Designing an antibody Fv against bacterial 5-hydroxyisourate hydrolase

The target, 5-hydroxyisourate hydrolase: MSTSPITTHVLDTSRGRPAEGVPVVLERLEDSGEAVVLGRGETDADGRLRDLLPPEPRPKPGTYRITFDTGAYFAAHGTTGFYPSVAITFHLRAPEEHHHVPLLLNPYGFSTYRGS

The starting Fv: VH: QVQLVESGGGVVRPGRSLRLSCAASGFTLRKDEMNWVRQAPGKGLEWVAYIILPGTLRYYRDSVKGRFTISRDDSKNTLYLQMNSLRTEDTAVYYCARFLRFDWFSRYGFYRMDVWGLGTTVTVSS VL: DIVMTQSPLSLSVTPGEPASISCRSSQSVLLFDPYYVLDWYLQKPGHSPQLLIYLVSNRASGVPDRFSGSGSGTEYTLKISRVEAEDVGVYYCMQTLQTPYTFGQGTKLEIK

This is the structural model for those sequences.
Amino acid sequence: MSTSPITTHVLDTSRGRPAEGVPVVLERLEDSGEAVVLGRGETDADGRLRDLLPPEPRPKPGTYRITFDTGAYFAAHGTTGFYPSVAITFHLRAPEEHHHVPLLLNPYGFSTYRGS
Amino acid sequence: QVQLVESGGGVVRPGRSLRLSCAASGFTLRKDEMNWVRQAPGKGLEWVAYIILPGTLRYYRDSVKGRFTISRDDSKNTLYLQMNSLRTEDTAVYYCARFLRFDWFSRYGFYRMDVWGLGTTVTVSS
Amino acid sequence: DIVMTQSPLSLSVTPGEPASISCRSSQSVLLFDPYYVLDWYLQKPGHSPQLLIYLVSNRASGVPDRFSGSGSGTEYTLKISRVEAEDVGVYYCMQTLQTPYTFGQGTKLEIK
């Protein structure tokens, strides 16, 4: 099956488990500051979101922002967290390359990196 | 069956506040994207505010930024618009509207406001 | 901001005759080829707006087939093949590509 050229994976490091049900929004940021909402979804039971964008056409080069509703996730688990949301802004420079932007999340910390 | 009903409109003096409510029935607001749209007397439609992620992603037209706050309470299935520091140019009928976003893989729902409320009137005058 | 410009702003039509309303955007509202995020709404007198056409050419549920939409790039058209008395109201185009979302000025359609 074809997948989105931009993907994510959320791991709940405080539980050592994938984070299911995290709402996610992907935007392209225009040079003037306007946002174009490109896609939206929730992480699945494996903590993955594979269908943010259609497989084609390839995304144009630019600045993108992926936003995770971590507040909703923590509330659904009865957990108080420090982050009402997490937003990661990144450059997409090579449209033919896959861009994987994962989130390692706990109530009072997070990490991200460019994965594969 | 699917319905949006606004309430909380009224007549107020400039500088005062109002809170509009939009109650949804026949569907759950959870994860839906919601808008407020207004229409001044004798004028066209004007987009006001949009909420996509209740904790963080809220967008406003420039003329209301800092004065208006869009929010939603999923447990009450209700959208809100808190309007502070009201001005005479805020006089309008206010509509809430559900926004459907395309699911790229299922090909349903596509960038449109498919359900509109009946409107509630806000009059700001001295 | 993406400016949406409608013409004409007012239209008086004999029942049974066609009507055409144009909408021009200050820039393309293309999200992904071939999807242009351009919708049409009708507001009948005394009523809330109702969705008529989405994504340039798709009729909303319950909209008669005498309504059609077309366009690409920055120019879009709503056509009514034979106007009926129930079509009276104000027609708006709208883009929802990017915030702030914006409407055209509206086109008031009346029966002669």

The site spans several strands and neighbouring loops. It offers nonpolar surface at Val25, Val36, Val37, Leu53 and Pro54, among charged residues such as Glu27, Glu34, Arg40 and Asp51. Target residues carry no prefix, while binder residues take H: or L: for the heavy or light chain, each numbered sequentially. Every structure and change in binding described here is a computational prediction, not a laboratory observation. Each mutant is made from, and compared with, the best design so far, called the incumbent.

1. Does H:F105Q reduce the binder's affinity for the target? Prediction: No, affinity seems steady. In CDR-H3, H:Phe105 rests against Asp51, whereas glutamine finds no lasting partner. A phenyl ring is a poor match for a carboxylate, so there is probably little to lose. The starting design remains the incumbent.

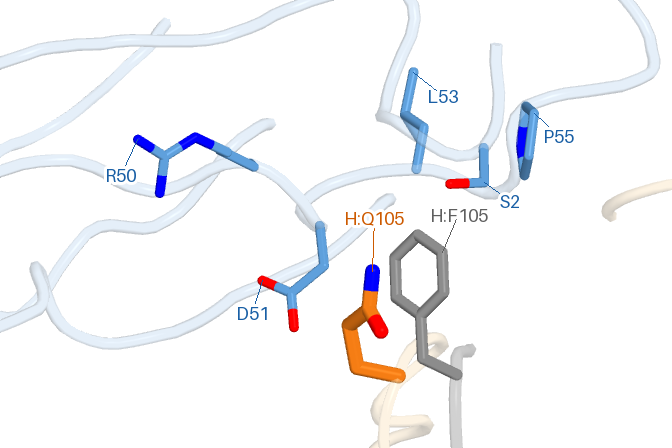
H:F105Q near Asp51 and Leu53, with the old side chain in gray, the new one in orange and target residues in blue. Each close-up shows one of several predicted models, with close polar atoms joined by dashes; a bond that most other predictions lack is treated as absent in the text.

2. Is the H:K31W mutant worth pursuing for binding? Prediction: No, it binds worse. In CDR-H1, the backbone of H:Lys31 hydrogen-bonds to Arg40. Tryptophan leans on Glu42 instead, and H:Tyr111 loses its hydrogen bond to the Val37 backbone. A bulky ring beside an acid apparently cannot repay those losses, and the lysine stays.

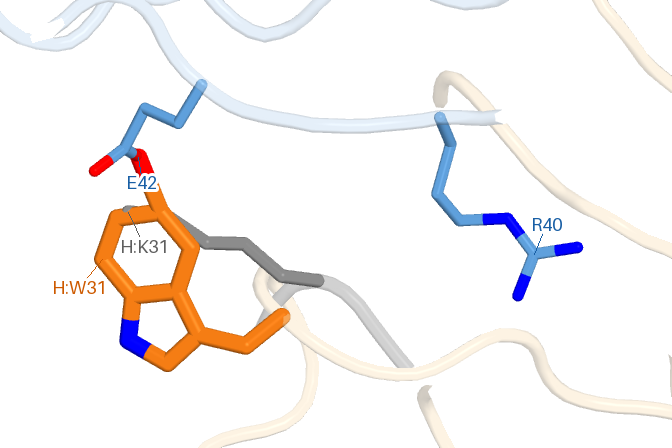
H:K31W with Arg40 and Glu42.

3. Do H:D32E, H:E33Y and H:W104I make the association less stable? Prediction: Yes, it becomes less stable. In CDR-H1, the longer H:Glu32 gains a salt bridge to Arg40, while H:Tyr33 gives one up and lies against Val37 and Arg40. In CDR-H3, H:Trp104 bonds to the Leu52 backbone and covers Leu53 and Pro54; isoleucine does neither. H:Ile52 and H:Tyr111 lose contacts too, so the blame cannot be placed on one substitution. None is kept.

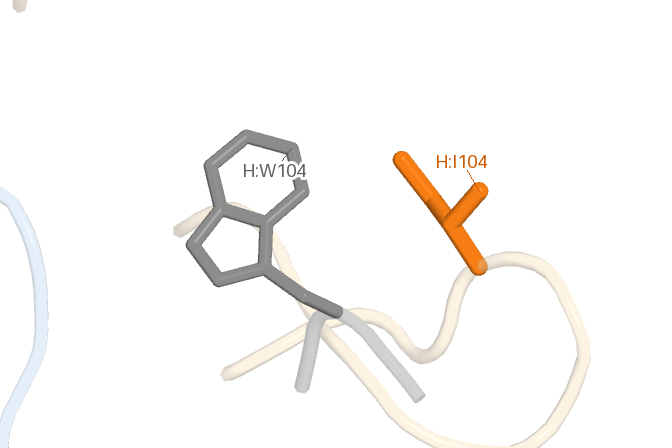
H:W104I, with the old binder laid onto the new pose and no target residue near enough to draw.

4. Do H:P54L, H:W104L and L:F32M reduce affinity? Prediction: Yes, affinity seems to decrease. H:Leu54 in CDR-H2 only grazes the target, much as proline does, and H:Leu104 loses the tryptophan's hold. In CDR-L1, methionine keeps the contacts of L:Phe32 with Pro54 and Pro57 but misses Leu53. Thinner coverage of this loop may outweigh a new salt bridge from H:Arg107 to Asp51. The incumbent stands.

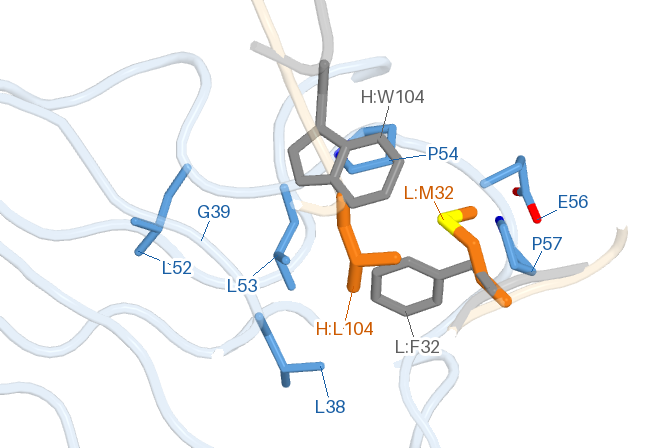
L:F32M and H:W104L around Leu52, Leu53, Pro54 and Pro57.

5. Is L:L97Y worth pursuing for binding? Prediction: Yes, it binds better. Leucine at this CDR-L3 position sits against Val36; tyrosine preserves that contact and adds a hydrogen bond to Arg28. Nearby, L:Gln98 reaches Val36 and L:Thr99 hydrogen-bonds to the Ala35 backbone, suggesting that the ring seats the loop better along the strand. This mutant becomes the incumbent.

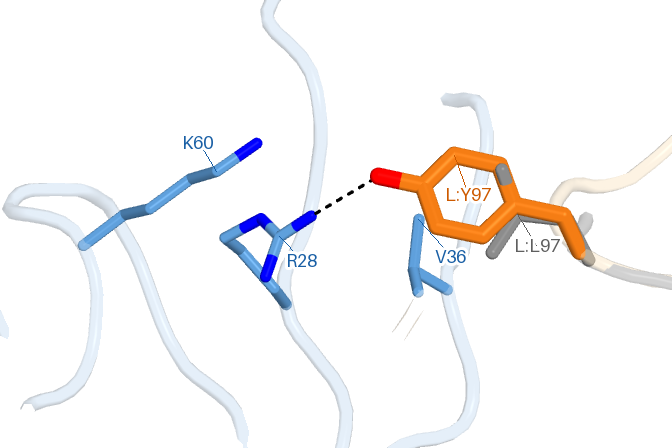
L:L97Y with Arg28, Val36 and Lys60.

6. Do H:R101G, L:T99S and L:Y101T make the association less stable? Prediction: Yes, far less stable. H:Arg101 in CDR-H3 lies across Val37 and Arg40, and glycine has no side chain to fill that space. In CDR-L3, serine loses the threonine's bonds to Ala35, and L:Thr101 loses the tyrosine's faint contact with Val37. Shrinking these side chains together plausibly loosens both loops. All are set aside.

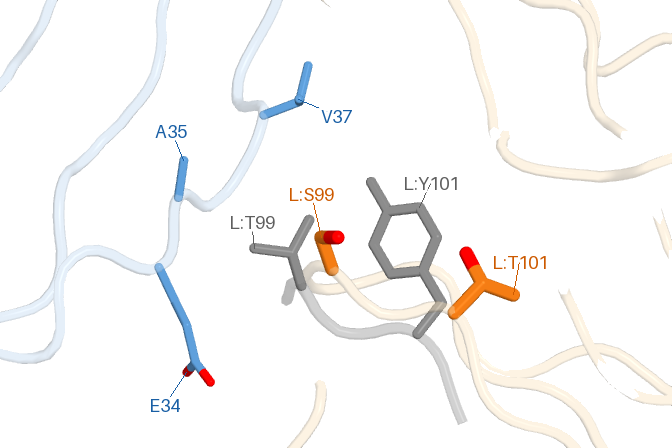
L:T99S and L:Y101T beside Glu34, Ala35 and Val37.

7. Do H:I52Y, H:R101K and L:Y97T reduce affinity? Prediction: Yes, affinity seems to fall sharply. H:Tyr52 in CDR-H2 keeps Val25 and adds Arg40, while H:Lys101 keeps Arg40 but releases Val37. The short L:Thr97 loses the Arg28 bond and merely brushes Val36, and H:Thr56 and H:Leu57 also shed contacts. Removing the L:Tyr97 ring probably contributes, though its share is not isolated. The incumbent is unchanged.

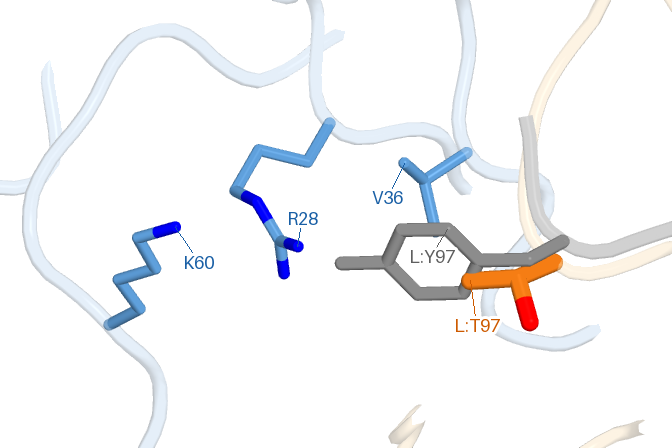
L:Y97T with Arg28, Val36 and Lys60.

8. Is L:Y97F worth pursuing? Prediction: Not for binding, which is about the same. Phenylalanine still covers Val36 but has no hydroxyl for Arg28. That hydrogen bond therefore looks dispensable, and the advantage over leucine more likely comes from the aromatic ring. Tyrosine is retained.

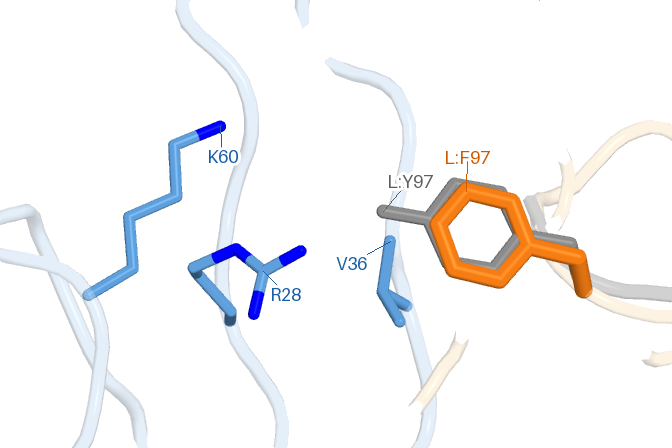
L:Y97F with Arg28, Val36 and Lys60.

9. Do H:P54I, H:W104M and L:Q98R make the association less stable? Prediction: No, it becomes more stable. The pose shifts, and where proline only skims Asp69, H:Ile54 nestles against Pro23 to Val25 and Thr67 to Asp69. L:Arg98 keeps the glutamine's contacts with Glu34 and Val36 and adds Glu30, bringing positive charge to an acidic patch. H:Tyr50 gains a hydrogen bond to Arg40. H:Met104 loses the tryptophan's contacts, so these appear unnecessary in this pose. No single substitution can claim the gain, and all three enter the new incumbent.

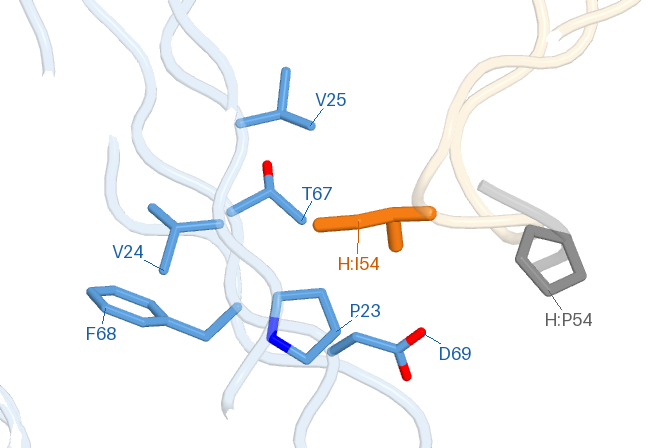
H:P54I with Pro23 to Val25 and Thr67 to Asp69, the old binder laid onto the new pose.

10. Do H:D32Y, H:R107G and H:Y111N reduce affinity? Prediction: Yes, affinity seems to decrease. Neither H:Asp32 nor its replacement engages the target. In CDR-H3, however, glycine removes the salt bridge from H:Arg107 to Asp51, and asparagine hardly reaches Arg40, on which H:Tyr111 rests. These losses are the likelier cause, and the mutant is dropped.

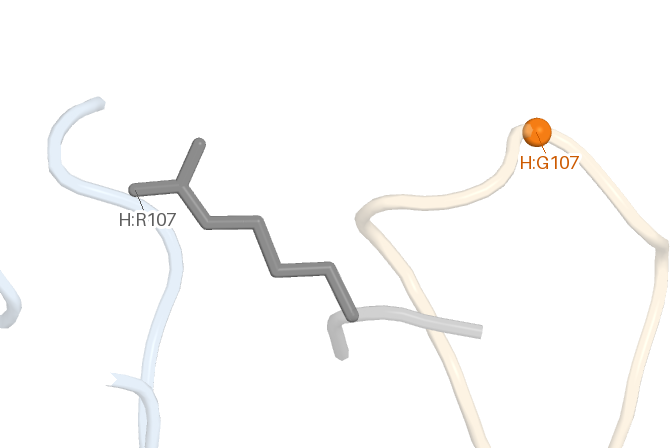
H:R107G, with the old binder laid onto the new pose and no target residue within drawing range.

11. Is L:R98K worth pursuing? Prediction: Not for binding; it is essentially unchanged. Lysine meets Glu30, Glu34 and Val36 as arginine does, and forms a salt bridge with Glu34. Either long, positive side chain seems to suit this patch. Arginine stays.

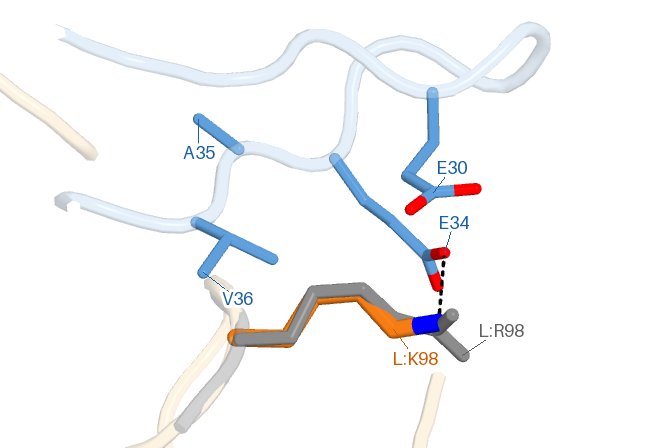
L:R98K with Glu30, Glu34, Ala35 and Val36.

12. Do H:Y50T, H:Y108V and L:R98L make the association less stable? Prediction: Yes, much less stable. In CDR-H2, threonine loses the bond from H:Tyr50 to Arg40, and in CDR-H3, valine leaves the Leu53 and Pro54 surface that H:Tyr108 covers. Neutral L:Leu98 touches Glu34 and Ala35 but gives up Glu30 and Val36. The pose shifts, perhaps because several supports are shortened at once. The incumbent holds.

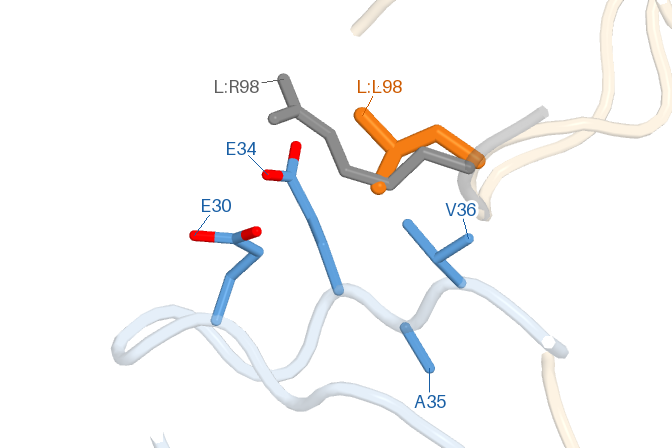
L:R98L with Glu30, Glu34, Ala35 and Val36.

13. Do H:E33Q, H:Y50E and H:Y59D reduce affinity? Prediction: Yes, affinity seems to drop greatly. H:Gln33 trades the Arg40 salt bridge for a hydrogen bond, and H:Glu50, despite its charge, fails to replace the tyrosine's bond to Arg40. In CDR-H2, H:Tyr59 bonds to Glu27 and touches Ala35; aspartate does neither and may be repelled by Glu27. The binder moves on the site, and nothing is carried forward.

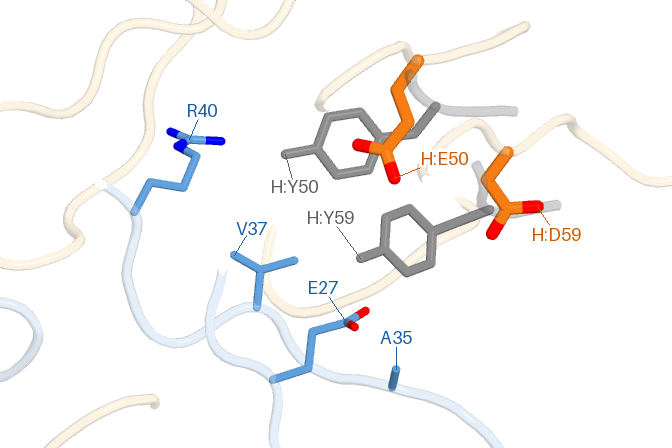
H:Y59D and H:Y50E with Glu27, Ala35, Val37 and Arg40.

14. Is the mutant with H:E33T, H:Y59K and L:F32L worth pursuing for binding? Prediction: No, it binds worse. Threonine also reduces the Arg40 salt bridge to a hydrogen bond. H:Lys59 finds no stable partner, so opposite charge alone seems insufficient to engage Glu27. L:Leu32 loses the phenylalanine's close fit against Leu38, Leu53 and Pro54, and the pose shifts. The incumbent remains.

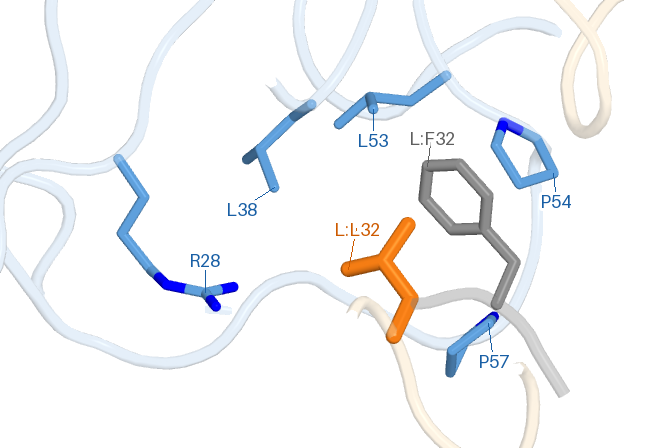
L:F32L near Arg28, Leu38, Leu53 and Pro54.

15. Does H:I54N make the association less stable? Prediction: No, stability is about the same. Asparagine exchanges the isoleucine's broad packing for a hydrogen bond to Asp69. H:Thr56 lets go of Ser85, but H:Leu53 picks up Val24 and Thr67, and H:Lys31 pairs with Glu42. These changes may offset one another, so a hydrophobic side chain does not appear essential here. Isoleucine is kept.

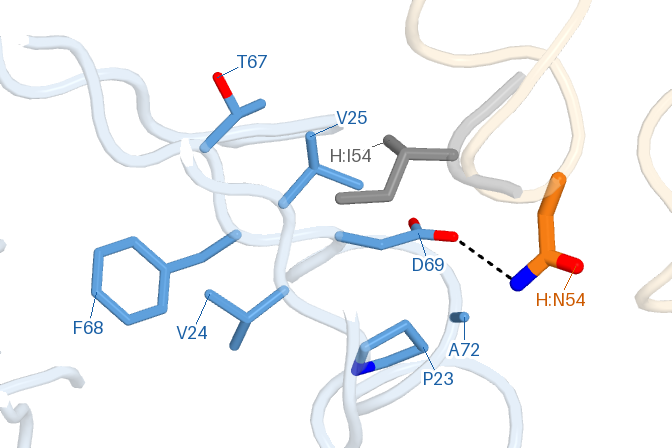
H:I54N near Pro23 to Val25 and Thr67 to Asp69.

The best design overall is mutant 9, which carries H:P54I, H:W104M, L:L97Y and L:Q98R. It is predicted to bind far better than the starting Fv, with a confidently modelled interface.

Its sequence: VH: QVQLVESGGGVVRPGRSLRLSCAASGFTLRKDEMNWVRQAPGKGLEWVAYIILIGTLRYYRDSVKGRFTISRDDSKNTLYLQMNSLRTEDTAVYYCARFLRFDMFSRYGFYRMDVWGLGTTVTVSS VL: DIVMTQSPLSLSVTPGEPASISCRSSQSVLLFDPYYVLDWYLQKPGHSPQLLIYLVSNRASGVPDRFSGSGSGTEYTLKISRVEAEDVGVYYCMQTYRTPYTFGQGTKLEIK

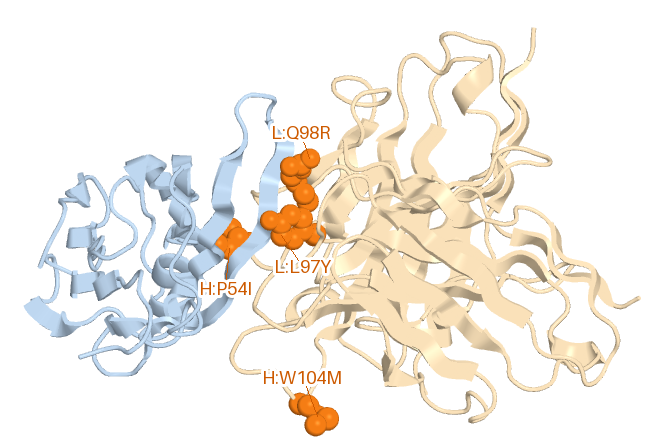
The final complex, with the target in pale blue, the binder in pale orange and side chains that differ from the start as orange spheres.

What, then, does this target want? The predictions most clearly favor an aromatic ring at L:97 over Val36, with or without a hydroxyl. Beside it they favor arginine or lysine at L:98, facing Glu30 and Glu34, and L:Thr99 bonded to the Ala35 backbone.

Elsewhere they favor surrounding Arg40 with acidic H:Glu33 and the tyrosines H:Tyr50 and H:Tyr111, pairing H:Tyr59 with Glu27 and H:Arg107 with Asp51, and covering Leu53 and Pro54 with aromatic L:Phe32 and H:Tyr108. These preferences rest on combined substitutions, so each is less certain. Nonpolar H:Ile52 and H:Leu57 cover Val25, while H:54 accepts isoleucine or asparagine.

The predictions disfavor tryptophan at H:31, and combinations that shorten several contacting side chains or remove the charges facing Arg40 and Asp51. They also suggest that one added hydrogen bond or salt bridge need not strengthen binding.